The surface covered by this binder was largely nonpolar, formed by the prolines, leucines, alanines and methionine of a helical stretch and its neighboring loops, along with a tryptophan and several charged side chains. It belonged to an AAA domain-containing protein from Deinococcus, and the binder was a 64-residue minibinder with three helices.

Target sequence: MSGPVWVLSGSPGVGKSSVAHALLQHYPRGLHLPVDDLREFVVSGLVPPSLNHPPEAVRQFELARRAAAFHARLYAEAGFAVAVDDVLWSADLEAMRVHWAGLDVRPVFLCPTLEVTQARNAARTGKAFDTQSLVPMIAALHPAMPPAEYRAAGWRVLDTSGLSLEQTVAQLLG

Starting binder sequence: SLSVEEMKERMRALAEKLPSDVNPGAAYILLRAINDDNDPASLKKMLEKFSKNVEEYVAMVASQ

The two are predicted to dock like this:
Amino acid sequence: MSGPVWVLSGSPGVGKSSVAHALLQHYPRGLHLPVDDLREFVVSGLVPPSLNHPPEAVRQFELARRAAAFHARLYAEAGFAVAVDDVLWSADLEAMRVHWAGLDVRPVFLCPTLEVTQARNAARTGKAFDTQSLVPMIAALHPAMPPAEYRAAGWRVLDTSGLSLEQTVAQLLG
Amino acid sequence: SLSVEEMKERMRALAEKLPSDVNPGAAYILLRAINDDNDPASLKKMLEKFSKNVEEYVAMVASQ
Repeated sequence: MSGPVWVLSGSPGVGKSSVAHALLQHYPRGLHLPVDDLREFVVSGLVPPSLNHPPEAVRQFELARRAAAFHARLYAEAGFAVAVDDVLWSADLEAMRVHWAGLDVRPVFLCPTLEVTQARNAARTGKAFDTQSLVPMIAALHPAMPPAEYRAAGWRVLDTSGLSLEQTVAQLLG
Repeated sequence: SLSVEEMKERMRALAEKLPSDVNPGAAYILLRAINDDNDPASLKKMLEKFSKNVEEYVAMVASQ
């Protein structure tokens, strides 16, 4: 029996990875696919995004999303619940869906308020300078990812501003 | 007033003030938003917000 494929999008700082991990604990077999990590497996020739938006950087981001789609299909068919974790525009999902015919695909857009998003980013464990460098990116991206566009594109939209992690997962599973 | 391409160039230059460990997925999506948007009003709002937040970040780092 195939497992579900959860697709978690939201601005940086909304807690996608934490939600993925907590959600997957409710399944006997769960796989988290953080798409950024797949791109960073490139050992030589990694091309980061830059001012000129080089075509090779675009290609490498698209390869990582395609690799995530194949991994998700493989593990879902093997009975794993899968959580694909990426900063996706509402329309970006369709390039991945072409690989998921017959699977139970559950796209979710996590959209706490900007204030809560920045607070959650600042509270993350790890090096403080990593979280501080995201502050300008979050401020620019959050208003550019409107919940109404995600809703219109068939995503489940969830404002997590007043929810704990456990409450967020309970709503996703209910 | 600034042209569409001048606004895009300014936003790209602001991105250079951020450290190399900026989240690459977020940076990629931001660069897509900048490059794909051709509405001057939208780009002006984006530039104002990005500029303000980069300036605040730079000021915060300088105060440490």

At the start, the binder's first helix touched target Leu51. Its second helix reached from target Pro49 and His53 across to Trp89 and Leu141, and its third lay along the target between Gln132 and Ala140. Every structure and outcome here was computed by structure prediction, and binding was never measured. Each variant was made from the parent, meaning the best design up to that point, and compared with it. All changes were in the binder.

The first variant had tyrosine in place of Arg32, a second-helix residue that rested on target Trp89 and formed a salt bridge with target Asp92, close to the like charge of target Arg65. It ranked worse than the parent. The binder could not be placed reliably, so blaming the loss of the charge pair was only an inference.

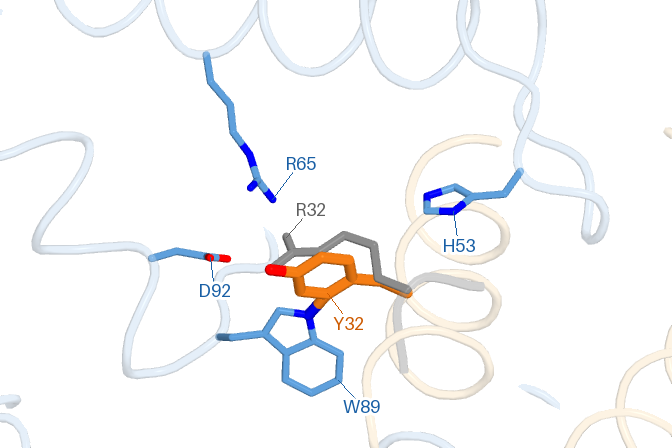
Tyrosine (orange, new) in place of binder Arg32 (gray, old), with target His53, Arg65, Trp89 and Asp92 in blue. The close-ups each come from a single predicted structure, whose polar contacts are dashed; the discussion ignores those that don't recur across predictions.

Next came glutamate in place of Arg32, together with tryptophan in place of Asn53, which lay in the third helix against target Pro136 and Ala139. The pair was computed to be unfavorable. No dependable arrangement of the complex emerged; repulsion from target Asp92 and the bulk of tryptophan were both possible causes.

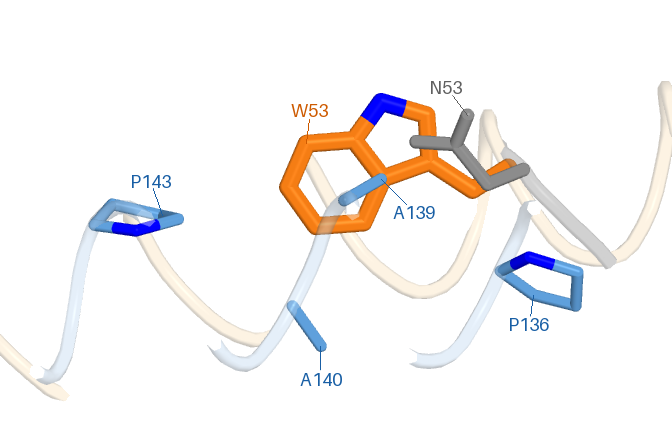
Tryptophan in place of binder Asn53, with target Pro136, Ala139, Ala140 and Pro143.

Another variant carried isoleucine in place of Asp37, a loop residue between the second and third helices that had no lasting contact with the target. It ranked far better and became the parent. The isoleucine settled against target Ala144, whose methyl group probably suited a hydrocarbon neighbor better than a carboxylate that prefers water.

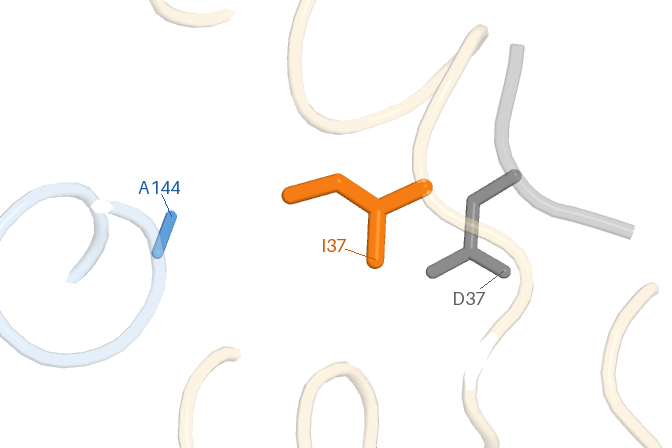
Isoleucine in place of binder Asp37, with target Ala144.

Tyrosine in place of Arg32 was then tried on this parent, where the arginine touched target His53 and Trp89 and paired with Asp92. Predicted binding was greatly reduced. The tyrosine still met target Trp89, but the salt bridge disappeared, as did the contacts of binder Val22 with target Phe129 and binder Leu31 with target Pro49. Ring packing apparently could not make up for the charge pair.

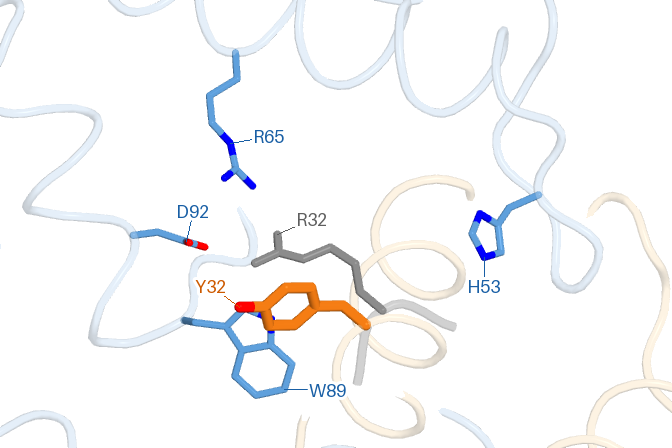
Tyrosine in place of binder Arg32, near target His53, Arg65, Trp89 and Asp92.

The following variant combined glycine in place of Ala26, which touched target Pro12 from the second helix, with leucine in place of Arg32, the partner of target Asp92. It was far inferior by the score. Both new residues only grazed the target, and contacts shifted around the preceding binder loop. Leucine could form no salt bridge and glycine may have loosened the helix, but their effects were not separated.

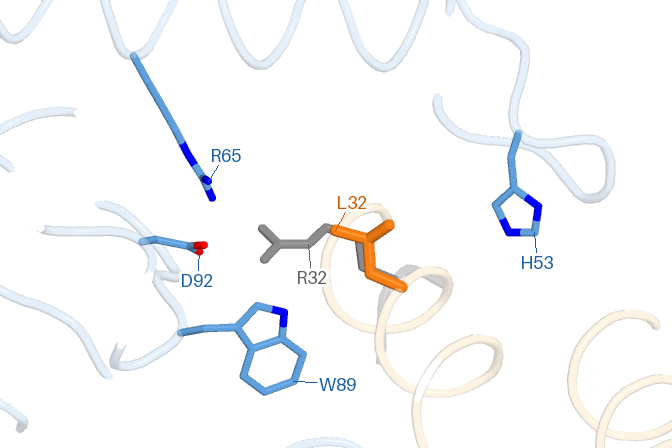
Leucine in place of binder Arg32, with target His53, Arg65, Trp89 and Asp92.

Histidine in place of Asn23, a loop residue lying against target Leu134, came with isoleucine in place of Ser42, a third-helix residue without a regular target partner. Predicted binding was improved, and both changes were carried forward. The histidine reached target Phe129 as well as Leu134, while the isoleucine brushed target Pro143 and Ala144. Either could have helped by covering more nonpolar surface.

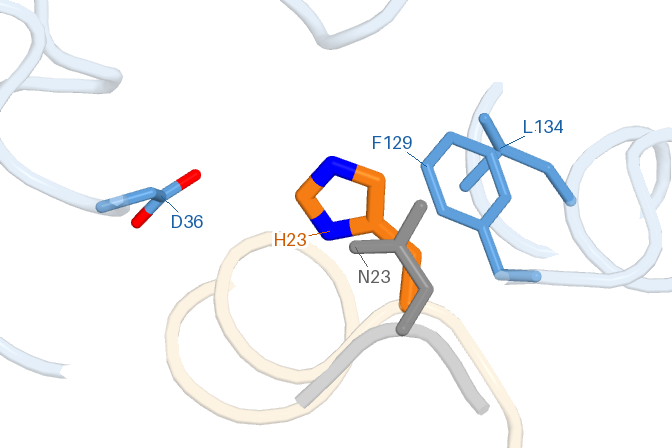
Histidine in place of binder Asn23, with target Asp36, Phe129 and Leu134.

The new parent also received tyrosine in place of Arg32, which still engaged target Trp89 and Asp92. The change was predicted to weaken binding. Tyrosine kept only the contact with target Trp89, suggesting that the salt bridge was worth more than any relief from the nearby positive charge of target Arg65.

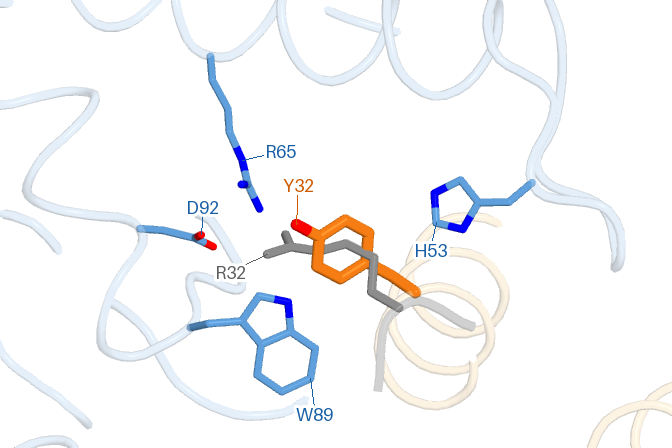
Tyrosine in place of binder Arg32, beside target His53, Arg65, Trp89 and Asp92.

Two third-helix changes followed: valine in place of Met46, which touched target Ala144, and leucine in place of Met60, which touched target Gln132. This variant ranked far worse. Valine met target Ala140, Pro143 and Ala144, and leucine stayed on Gln132, though binder Leu30 lost target Leu141. The contacts did not explain so large a drop; valine's modest tendency to form helices may have contributed.

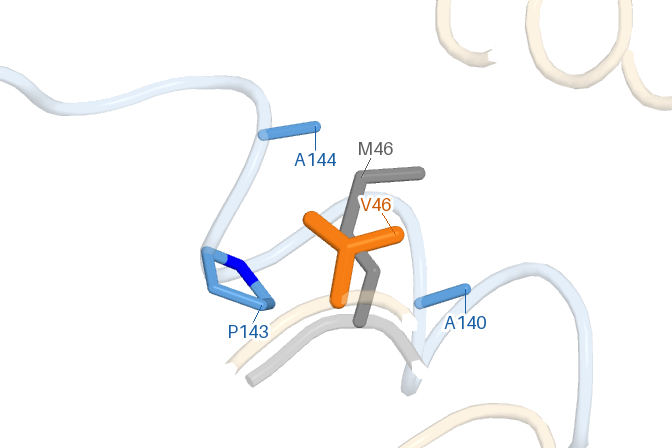
Valine in place of binder Met46, with target Ala140, Pro143 and Ala144.

Tyrosine in place of the salt-bridging Arg32 was next paired with phenylalanine in place of Lys45, a third-helix neighbor of target Pro143. The combination was computed to be strongly unfavorable. Phenylalanine remained on target Pro143, while tyrosine lay against target His53 and did not engage Trp89 or Asp92. Losing the arginine was a likely cause, which left the phenylalanine's own effect unknown.

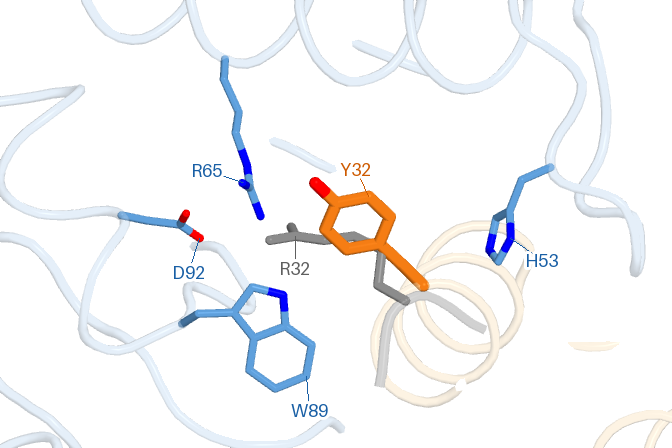
Tyrosine in place of binder Arg32, shown with target His53, Arg65, Trp89 and Asp92.

A further variant had tyrosine in place of Ala33, which faced target Trp89 from the second helix, and tryptophan in place of Lys45, beside target Pro143. It was predicted to weaken binding greatly. The binder's position became too uncertain for contacts to be read. Crowding was plausible where a large ring replaced a methyl group, although either change could have been responsible.

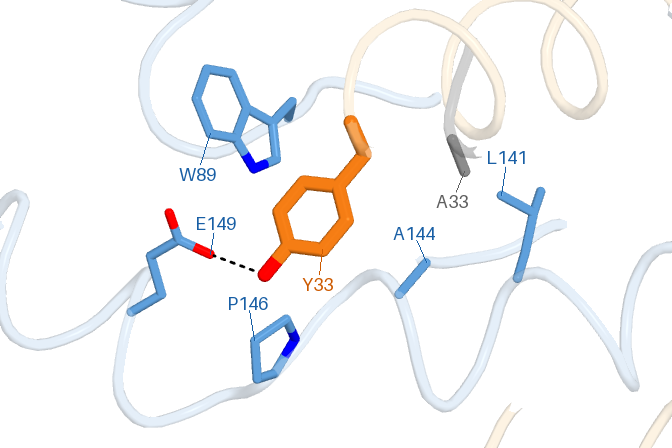
Tyrosine in place of binder Ala33, with target Trp89, Leu141, Ala144, Pro146 and Glu149.

Lysine in place of Ile29 altered a second-helix residue nestled among target Val87, Trp89 and Leu141. Predicted binding was essentially unchanged, and the parent was kept. The lysine still touched target Val87 and formed salt bridges with target Asp36 and Asp86, so new charge pairs seemed to offset the lost packing.

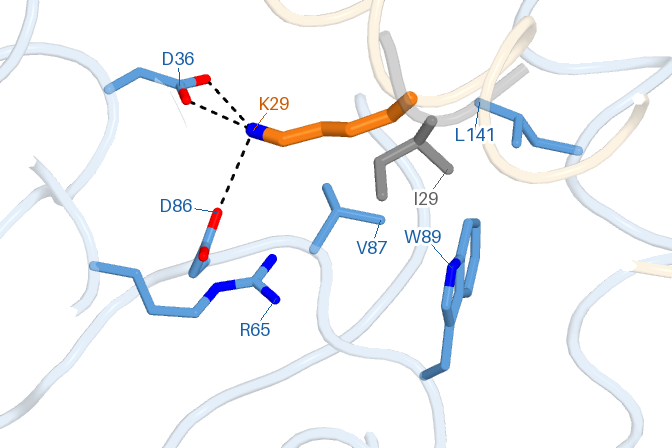
Lysine in place of binder Ile29, with target Asp36, Arg65, Asp86, Val87, Trp89 and Leu141.

The next variant had tyrosine in place of Ala27, which just reached target Pro49 and Met137 from the second helix, and asparagine in place of Lys49, which lay on target Leu114 and Ala139 from the third. It was superior by the score and became the parent. Tyrosine made fuller contact with target Pro49 and Met137, and asparagine formed a hydrogen bond to the backbone of target Ala139. Better filling of nonpolar space, the new bond, or both may have outweighed binder Leu30's looser contact with target Met137 and Leu141.

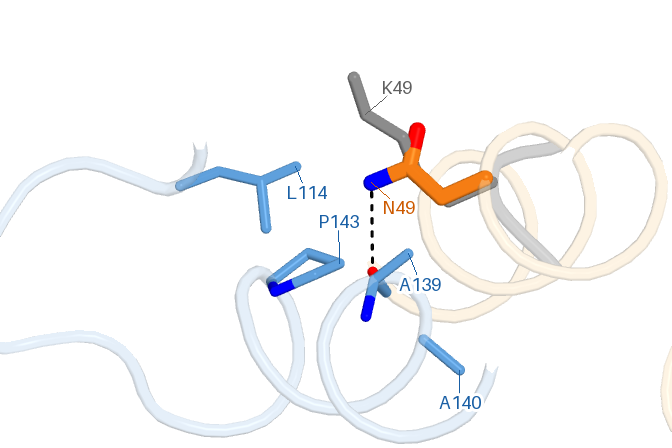
Asparagine in place of binder Lys49, with target Leu114, Ala139, Ala140 and Pro143.

Tryptophan in place of Leu18, a loop residue on target Pro136 and Met137, was tried with tryptophan in place of Tyr57, a third-helix residue on target Gln132, Ser133 and Pro136. Predicted binding was sharply reduced. Binder Trp18 formed a hydrogen bond to the backbone of target Ser133 but missed Pro136, and binder Trp57 missed target Gln132. Binder Pro19 and His23 also lost contacts, suggesting that the added bulk displaced their loop.

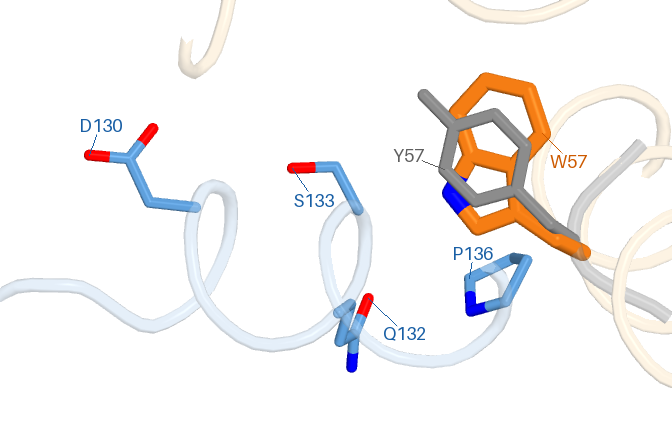
Tryptophan in place of binder Tyr57, with target Asp130, Gln132, Ser133 and Pro136.

Alanine in place of His23 came next. In this parent the histidine touched target Phe129 and Leu134 and made a hydrogen bond to the backbone of target Asp130. The variant ranked about the same and was not adopted. Alanine retained only target Leu134, implying that the histidine's extra contacts added little in this setting.

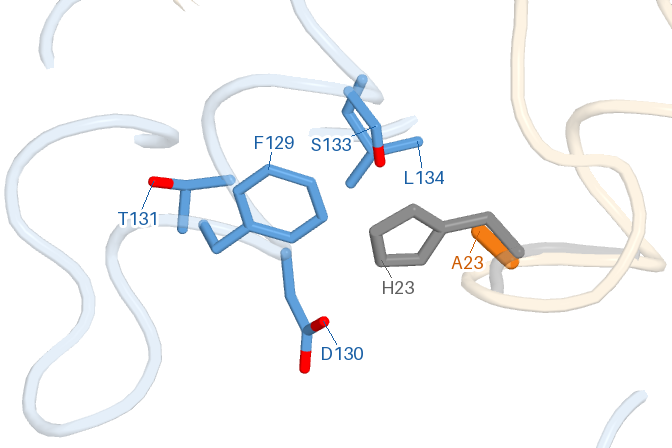
Alanine in place of binder His23, with target Phe129, Asp130, Thr131, Ser133 and Leu134.

Lysine in place of Ile29, which still met target Val87, Trp89 and Leu141, was combined with lysine in place of Met60, next to target Gln132. The pair was computed to be roughly neutral, so the parent stayed. Binder Lys29 kept the isoleucine's partners and paired with target Asp36 and Asp86, but approached target Arg65, while binder Lys60 only skimmed target Gln132. Gains and losses may have canceled.

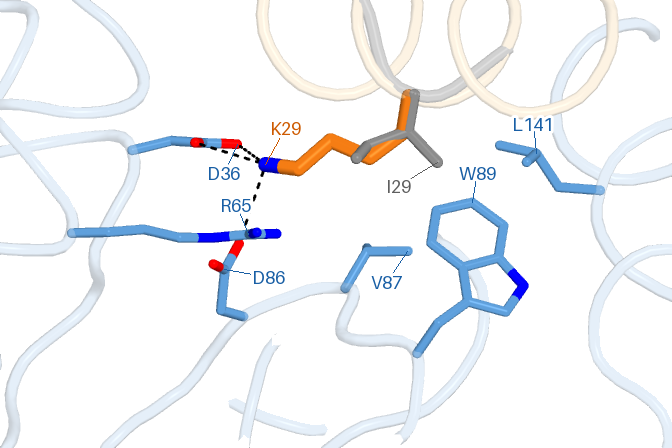
Lysine in place of binder Ile29, among target Asp36, Arg65, Asp86, Val87, Trp89 and Leu141.

Two loop changes were then made together: isoleucine in place of Leu18, on target Pro136 and Met137, and phenylalanine in place of His23, on target Phe129, Asp130 and Leu134. The variant was comparable by the score and was set aside. Isoleucine kept target Met137, and phenylalanine lay along target Asp130, Thr131 and Leu134. The histidine's hydrogen bond again appeared dispensable.

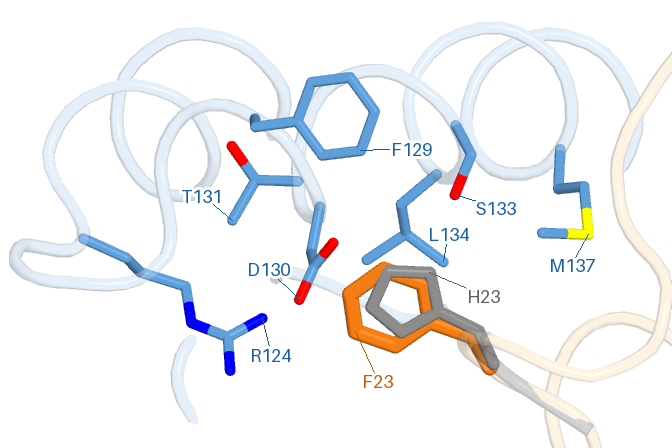
Phenylalanine in place of binder His23, with target residues including Phe129, Asp130, Thr131 and Leu134.

Isoleucine in place of Leu31 changed a second-helix residue that covered target Pro49, Ser50 and Leu51. Predicted binding stayed about level, and leucine was retained. The isoleucine met target His53 instead, while other contacts came and went, suggesting that this target loop accepted more than one packing arrangement.

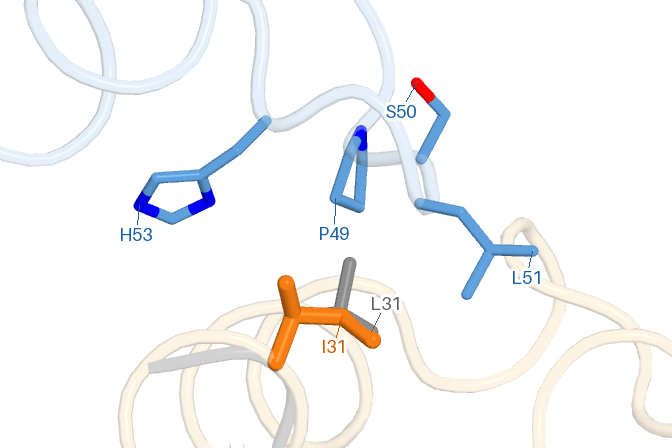
Isoleucine in place of binder Leu31, with target Pro49, Ser50, Leu51 and His53.

Methionine in place of Ile29 returned to the site lined by target Val87, Trp89 and Leu141. It ranked about even with the parent, which was kept. Methionine touched target Val87 and Trp89 but not Leu141. As with lysine, a flexible chain apparently supplied enough packing here.

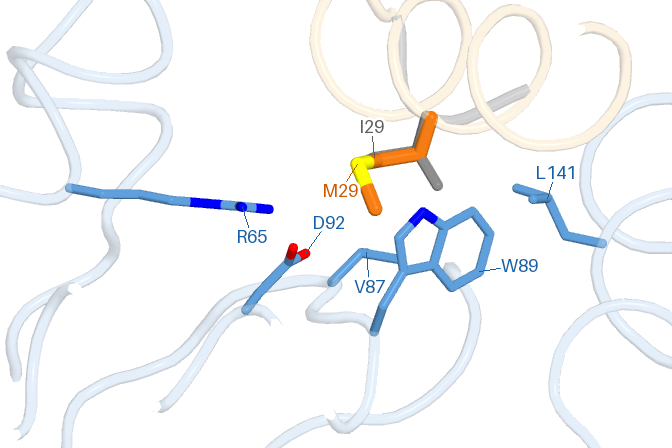
Methionine in place of binder Ile29, with target Arg65, Val87, Trp89, Asp92 and Leu141.

Isoleucine in place of Leu30, which lightly touched target Met137, Ala140 and Leu141 from the second helix, came with isoleucine in place of Asn53, on target Pro136 and Ala139. The variant was far inferior by the score. Binder Ile30 sat against target Met137 and Leu141, and binder Ile53 added target Val135, but binder Ala26 lost target Pro12 and binder Val54 lost target Pro136. Side chains branched close to the backbone may have shifted the helices, though neither change was tested alone.

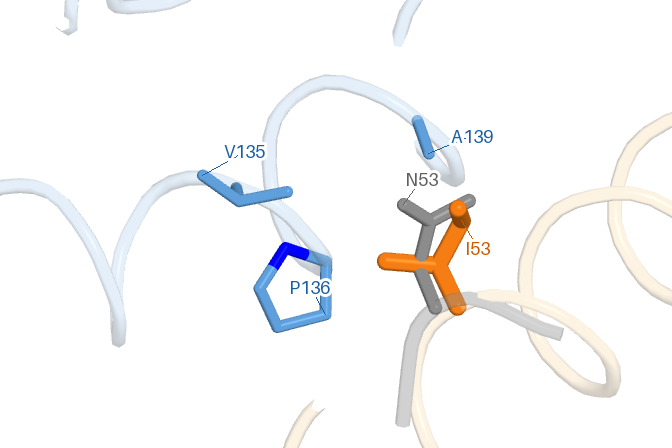
Isoleucine in place of binder Asn53, with target Val135, Pro136 and Ala139.

The best design overall carried histidine in place of Asn23, tyrosine in place of Ala27, isoleucine in place of Asp37, isoleucine in place of Ser42 and asparagine in place of Lys49. It ranked far better than the start, and its interface was predicted with confidence.

Final binder sequence: SLSVEEMKERMRALAEKLPSDVHPGAYYILLRAINDINDPAILKKMLENFSKNVEEYVAMVASQ

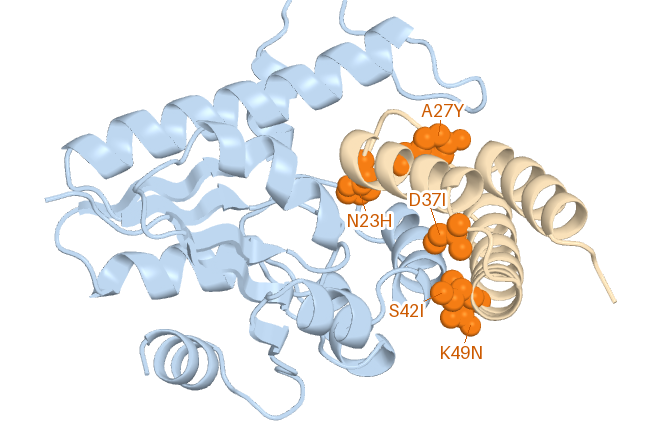
The final complex, with the target pale blue, the binder pale orange and side chains that differ from the start as orange spheres.

For this target, the predictions favored a broad nonpolar interface with arginine at binder position 32, paired with target Asp92; every variant lacking that arginine ranked lower. They also favored a hydrophobic side chain at binder position 37, against target Ala144, where isoleucine gave the only gain traced to a single change. Binder Tyr27, over target Pro49 and Met137, and binder Asn49, bonded to the backbone of target Ala139, were favored as a pair, as were binder His23 and Ile42. Binder Tyr28, Phe50 and Val54 supplied further packing but were never varied.

The predictions left room for small or aromatic residues at binder position 23, for isoleucine, methionine or lysine at 29, and for leucine or isoleucine at 31. With the caution that these changes came in pairs, they argued against large rings at binder positions 33 and 45, tryptophans at 18 and 57, valine at 46 with leucine at 60, and isoleucines at 30 and 53, even where the new side chains touched more of the target.